The binder covers a cleft in an N-acetyltransferase domain-containing protein from Actinomycetota. Strands and helices line the cleft with aromatic and aliphatic side chains, and the covered surface continues over a helix and loops at its rim.

Target sequence: MNVVLREATPADLDAVVEVFLACWRGSYAAVLPQSLVASISDERAVEMWTRALGSARGHTVVADDGERILGLTRWEVSGAAGQVHSLYVSPVAQGSGLGTRLLDHAEDAFVQQRVTSATLWVFAANGPSVGFYRSRGWRPDGATRVEPEFGQPELRLRKDLREGEPG

The starting design, a 66-residue minibinder: GFFGFFFLYYVGPRKNYRYLLELLEEARRSARRHRRRGEEEEAARDEEAVRALEAAIEYFRENFMS

Modelled complex:
């Protein structure tokens, strides 16, 4: 089956929510408190992604195999700075290299828009995700946070996108 | 919000714990290095990461390693 990366539209809302909740409830339950996992209801996820897909401030790209959405990434550019907001791969598509394809897509978009430094936030307890980002050249930059909504520590990771050849 | 999450595959609790310990050791070494050089802002950032990692590791050990 051929997987195409394309910009999400509002018609993708249900599929995006489905992928997000599958990751949140299936994968994150292994590294986060159950109360935090349970706090994201179906209704809250719909609200979150309705806002994201309707926002002019960023891009959501989905991985579409012609039958369903297998993953997504969301990012934003502000001047020379980029931020990856989301990266999710459906459990049924894990191990297929799709996470790398989605992250590469966002990084390519950053390079094309002359972003020189990009960041993302990841829960500190999520070792596999931190490991994935580190294997792709992302490194902790020293910033951390605990948002009241989540109550769990996050690390900011950073990637330098200026590789020896300015301009 | 809902930021920056990705779970590529399940590695099991022992491997997750080992990754967390490696991250903690790296942050501690970096903090000590910055302190020796008088780089107080950089050291403070590393020490914040150390505190976040210590909290995450303690939680993970108690809830996923028994």
């Amino acid at each position: 089956m051929n997987v195409v990366l394309r910009e999400a539209t509002p018609a993708d809302l249900d599929a995006v929510v489905e992928v997000f909740l599958a990751c949140w409830r299936g994968s994150y339950a292994a590294v986060l408190p159950q109360s935090l996992v349970a706090s994201i209801s179906d209704e809250r996820a719909v609200e979150m992604w309705t806002r994201a897909l309707g926002s002019a401030r960023g891009h959501t790209v989905v991985a579409d195999d012609g039958e369903r959405i297998l993953g997504l990434t969301r990012w934003e550019v502000s001047g020379a700075a980029g931020q990856v907001h989301s990266l999710y791969v459906s459990p049924v598509a894990q191990g297929s290299g799709l996470g790398t394809r989605l992250l590469d897509h966002a990084e390519d978009a950053f390079v094309q828009q002359r972003v020189t430094s990009a960041t993302l936030w990841v829960f500190a307890a999520n070792g596999p995700s931190v490991g994935f980002y580190r294997s792709r050249g992302w490194r902790p930059d020293g910033a951390t946070r605990v948002e009241p909504e989540f109550g769990q520590p996050e690390l900011r990771l950073r990637k330098d996108l200026r590789e020896g050849e300015p301009g | 919000g809902f930021f920056g999450f990705f779970f590529l595959y399940y590695v099991g609790p022992r491997k997750n714990y080992r990754y967390l310990l490696e991250l903690l050791e790296e942050a501690r070494r970096s903090a000590r290095r910055h302190r020796r050089r008088g780089e107080e802002e950089e050291a403070a950032r590393d020490e914040e990461a150390v505190r976040a990692l210590e909290a995450a590791i303690e939680y993970f050990r108690e809830n996923f390693m028994s």

The binder's N-terminal loop lies in the cleft, among target Y28, H85, L87 and Y133. Its first helix follows target A125 to R134, while its second runs from target G142 and T144 across to A30 and P33. Every structure here is computed rather than measured, as is every verdict on whether binding rises, falls or holds. Substitutions are always in the binder, and each design is built on and compared with the baseline, the best design so far.

Problem: A colleague thinks that G4→S with A49→V binds more poorly than the starting design. Would you agree?

Solution: No, it is predicted to bind far more strongly. In the loop, S4 keeps glycine's backbone hydrogen bond with target H85, adds bonds to the backbone of target V84 and H85, and packs against H85 and W121. In the second helix, A49 only grazes the target, whereas V49 rests on target P140. Either the hydroxyl or the added nonpolar bulk could be responsible, and both enter the baseline.

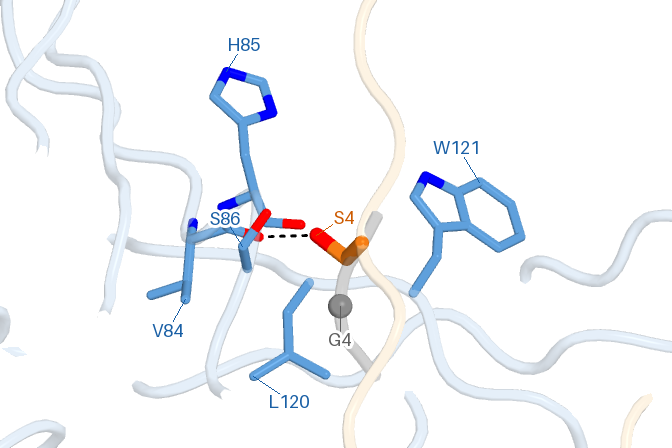
G4→S, with the old residue gray, the new side chain orange, and target residues including V84, H85 and W121 blue. Throughout, dashed lines are the polar contacts of just the one model drawn; the text counts only contacts that most of the models share.

Problem: Are F6→W, A56→R and Y59→W predicted to strengthen or weaken binding?

Solution: They are predicted to weaken it greatly. Loop residue F6 nestles among target L87, S129, F132 and Y133, while on the second helix A56 meets target A124 and A125, and Y59 meets target P33. The variant cannot be placed reliably, so its contacts are unknown. Crowding is plausible, since every replacement is larger. The baseline stays.

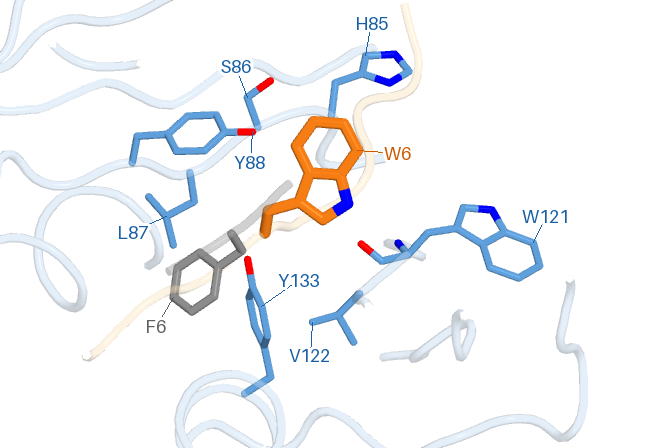
F6→W, laid onto the earlier design's pose, near target L87, Y88 and Y133.

Problem: Do S4→G, E48→S and V49→A compromise recognition of the target?

Solution: Yes, predicted recognition suffers badly. G4 loses serine's hydrogen bonds to target V84 and H85. On the second helix, A49 still reaches target P140, and S48 gains a bond to the backbone of target G142, which E48 hardly contacts. Undoing the earlier pair probably outweighs that gain, so we keep S4 and V49.

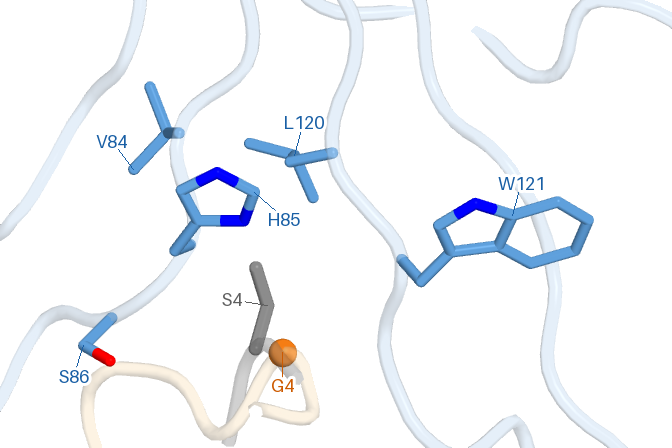
S4→G beside target V84, H85 and W121.

Problem: Is my colleague justified in expecting poorer binding from F2→S, S4→G and F7→L?

Solution: No, predicted binding is comparable, and the baseline stands. These loop substitutions give up F2's packing on target M48 and W49, F7's on target S27 and N126, and S4's hydrogen bonds, leaving only glancing contacts. The contacts do not explain why this costs so little, but the result cautions against crediting serine alone for the earlier gain.

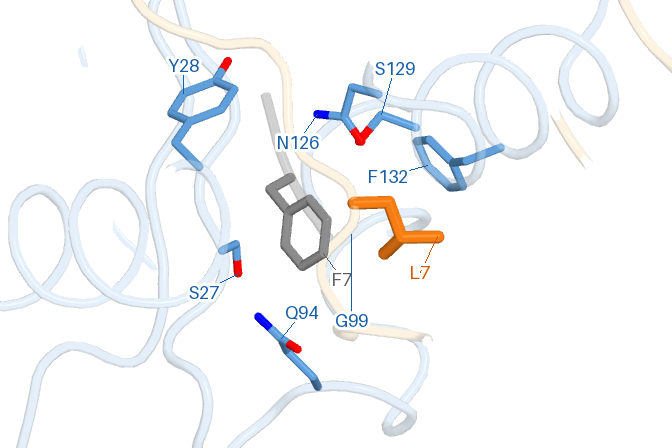
F7→L near target S27, N126 and S129.

Problem: Which way should L23→I, A52→N and A56→V move binding?

Solution: Sharply down, in the prediction, and we discard them. In the baseline, first-helix L23 touches target V130, A52 faces target T144, and A56 lies against target A124 and A125. No dependable arrangement emerges for the variant. This is another failure with a larger residue at binder position 56, suggesting limited room there, though neither design isolates it.

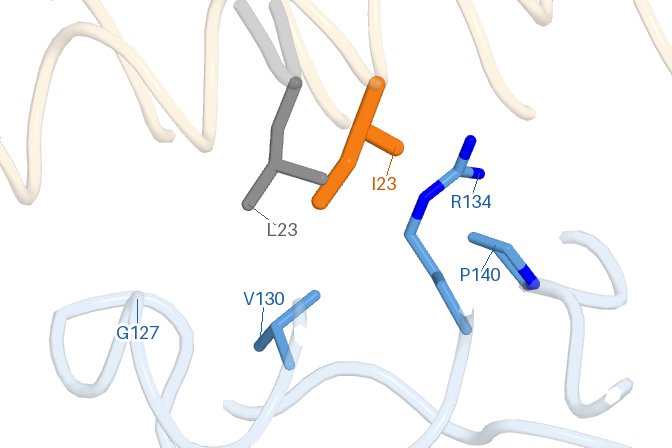
L23→I beside target G127, V130 and R134.

Problem: Is recognition impaired by S4→D, Y19→T and E26→Q?

Solution: No, modelled recognition is about the same. D4 packs against target H85 without serine's hydrogen bonds. On the first helix, T19 keeps tyrosine's contact with target G127 but loses P128, and Q26 replaces a salt bridge to target R134 with a hydrogen bond. The charge pair therefore seems dispensable in this combination. Nothing is carried forward.

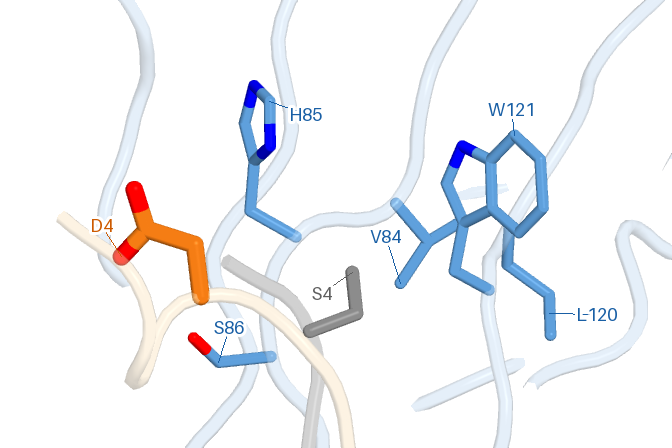
S4→D beside target V84, H85 and W121.

Problem: Suppose a colleague says that F2→I with F3→N makes a poorer binder. What is your opinion?

Solution: Computed binding is comparable, so the baseline holds. I2 retains target M48 and exchanges W49 for F20. Next along the loop, F3 packs against target M48 and F150, whereas N3 touches target W121 and hydrogen-bonds to R145, E147 and E154. Polar contacts may be compensating for lost nonpolar ones.

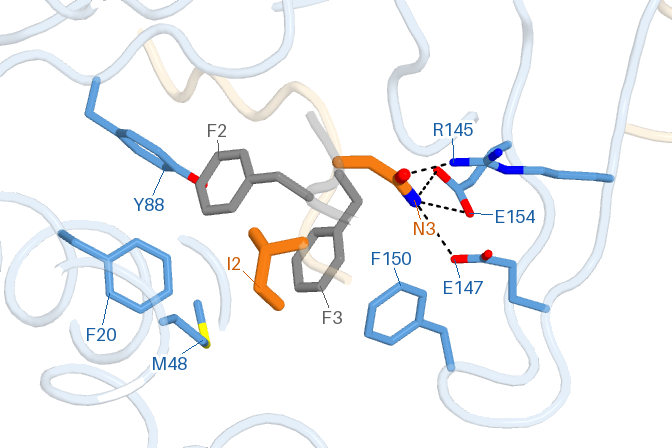
F2→I and F3→N among target F20, M48, R145, E147 and E154.

Problem: Would you expect F6→V with F7→M to strengthen or weaken binding?

Solution: Neither; predicted binding stays about level, and the pair is not adopted. V6 keeps target S129 and Y133, loses the ring's contact with F132, and pairs backbone to backbone with target L87. M7 lies against target V89 instead of S27 and N126. Neither loop position appears to require an aromatic ring.

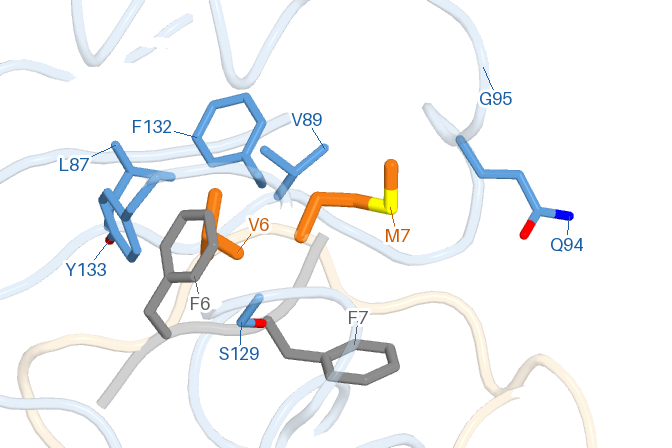
F6→V and F7→M near target L87, V89, S129 and Y133.

Problem: Do F2→A, F7→L and L23→Y compromise recognition?

Solution: No, predicted recognition improves, and all three join the baseline. Where L23 touches only target V130, Y23 also packs against target G127 and R134 and hydrogen-bonds to the backbone of G127 and G131. A2 trades target M48 and W49 for H85, and L7 trades phenylalanine's packing for a backbone bond to target S129. Tyrosine, offering both a broad ring and a hydroxyl, is an attractive explanation, but it is not tested alone.

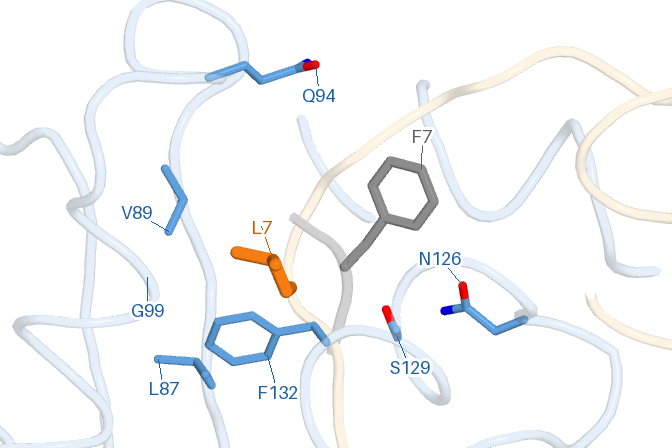
F7→L near target V89, N126, S129 and F132.

Problem: My colleague suspects that F6→V, Y19→M, E48→R and Y59→S reduce binding. Do you?

Solution: They are predicted to strengthen it, and all four are carried forward. In this baseline F6 rests on target Y28, Y88 and S129. V6 instead packs against target L87 and Y133, with its backbone bonded to Y28, N126 and S129. M19 preserves contact with target G127 and P128. R48 reaches the backbone of target G142 with a hydrogen bond that glutamate lacks, and S59 leaves target P33 to bond with Q152. Binder N63 now covers target P33, and binder F64 gains target A29. The benefit may be shared between the loop and the second helix.

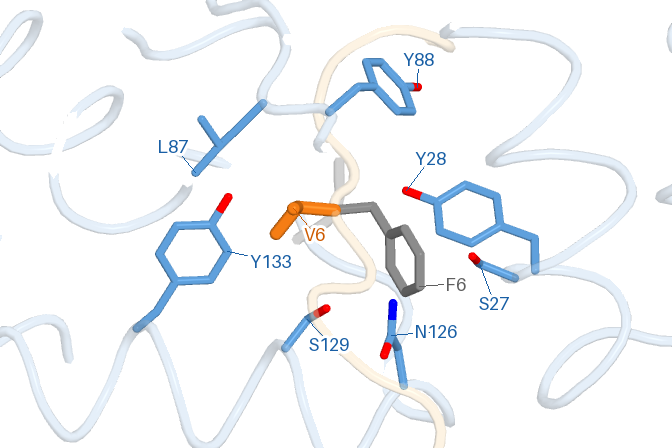
F6→V among target Y28, L87, N126, S129 and Y133.

Problem: Will F5→W, R48→Y and A52→F strengthen or weaken binding?

Solution: The prediction is much weaker binding, so the baseline remains. Loop residue F5 fits among target Y28, W121, V122, F123 and E154. W5 keeps only Y28 of these, turning toward target W24 and Y88. Y48 loses the bond to target G142, while F52 extends beyond target T144 to R145, V146 and P153. Added contact is no guarantee of improvement, and here the bulkier rings may disturb how the binder sits.

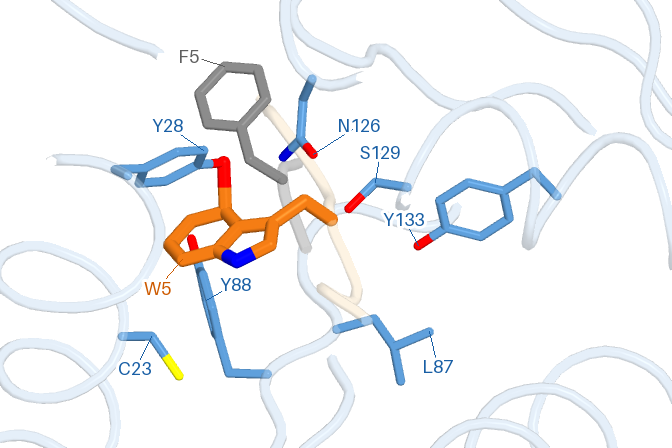
F5→W near target Y28, L87 and Y88.

Problem: Does recognition suffer with Y9→L and Y23→F?

Solution: No, it is predicted to be essentially unaffected. In the loop, L9 loses tyrosine's contact with target P128. F23 gives up the hydrogen bonds but still packs against target G127, V130 and R134, suggesting that the ring matters more there than the hydroxyl. The baseline retains both tyrosines.

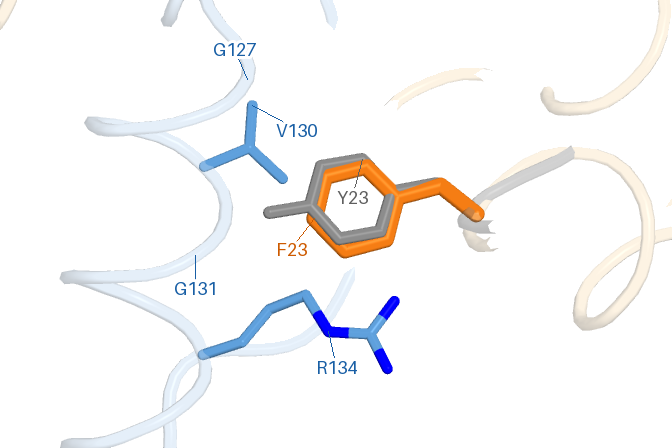
Y23→F beside target G127, V130, G131 and R134.

Problem: Is it true, as a colleague proposes, that F5→M, Y9→S and E26→D give poorer binding?

Solution: No, modelled binding is similar, and the baseline is unchanged. M5 holds on to target Y28, V122 and F123, though not W121 or E154, so a flexible nonpolar chain can apparently stand in for the ring. S9 only brushes target P128, and the shorter D26 preserves the salt bridge to target R134.

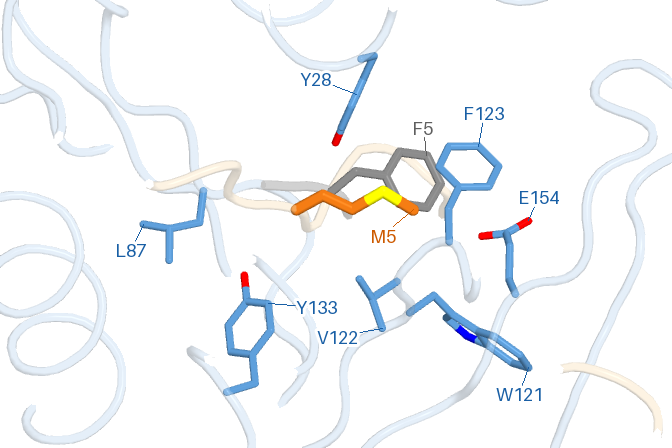
F5→M among target Y28, W121, V122 and F123.

Problem: Is binding expected to rise or fall with F3→H, L7→E, N63→E and F64→S?

Solution: It is expected to fall, and we set these aside. H3 leaves target M48 and S86 for packing on F123 and F150 and bonds to R145 and E154. E7 bonds to target S27 and Q94 but loses leucine's packing on S27, Y28 and P128. At the end of the second helix, E63 lets go of target P33, and S64 largely abandons the patch from target A29 to L32. Lost nonpolar coverage is a likely cause, though no single site can be blamed.

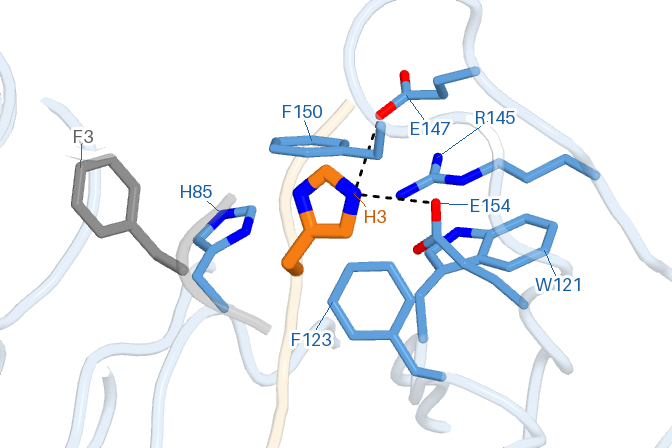
F3→H near target F123, R145, F150 and E154.

Problem: Do V6→R, L20→F and R45→L compromise recognition?

Solution: Yes, computed recognition is far poorer, and none is kept. R6 loses valine's contact with target L87 and its backbone bonds to N126 and S129, reaching instead for the backbone of target V84, H85 and W121. The helix contacts change little: F20 adds target A124 to A125, and L45 still touches target G142. This makes a charge in the largely nonpolar cleft the leading suspect.

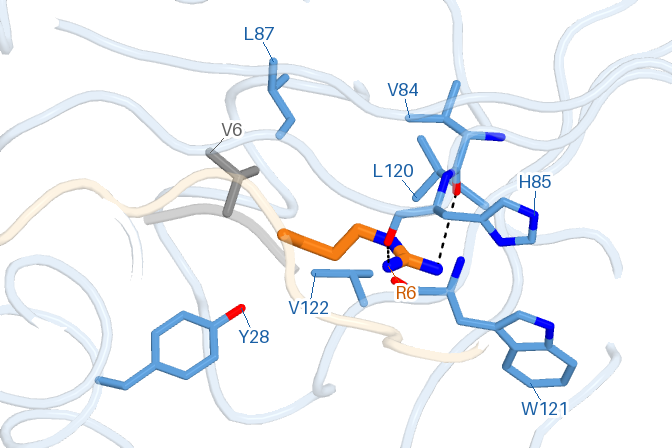
V6→R among target Y28, V84, H85 and W121.

Problem: A colleague expects V6→F with L8→F to bind less well. What do you think?

Solution: Predicted binding is comparable, and the baseline stays. F6 packs against target L87, V89 and F132, keeping valine's backbone bond to target S129 but not those to Y28 and N126. Nearby in the loop, F8 retains leucine's contact with target F132 and loses V89. The extra bulk seems to redistribute packing without improving it.

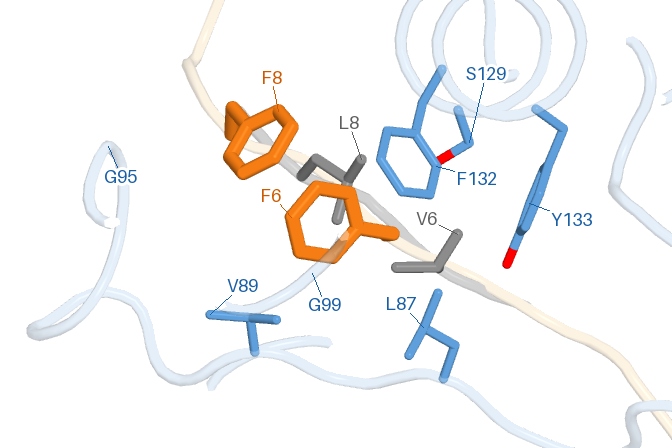
V6→F and L8→F near target L87, V89, S129 and F132.

The best design overall carries F2→A, G4→S, F6→V, F7→L, Y19→M, L23→Y, E48→R, A49→V and Y59→S. It is predicted to bind far better than the start, with a confidently modelled interface.

Final sequence: GAFSFVLLYYVGPRKNYRMLLEYLEEARRSARRHRRRGEEEEAARDERVVRALEAAIESFRENFMS

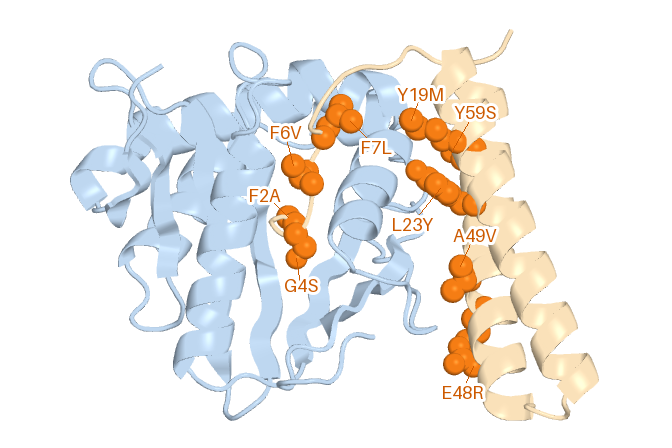
The whole final complex, with the target pale blue, the binder pale orange, and side chains that differ from the start as orange spheres.

What, then, does this target want? The predictions favor a mostly nonpolar loop whose backbone can hydrogen-bond within the cleft. That means phenylalanine or methionine at binder position 5 against target Y28 and F123, valine or phenylalanine at 6 against target L87, and hydrophobic residues at 7 and 8. Binder S4 and V49 are favored as a pair, although serine is replaceable in some combinations.

On the helices, the predictions favor an aromatic ring at binder position 23 over target V130, an acid or amide at 26 facing target R134, alanine at 52 and 56, and phenylalanine at 64 over target A29 to L32. Binder R48 and S59 add hydrogen bonds of uncertain individual value, while positions 2, 9 and 19 tolerate variety. The features to avoid, each inferred from combined substitutions, are tryptophan at binder position 5 or 6, charge at 6 or 7, larger side chains at 52 and 56, and a small polar residue at 64.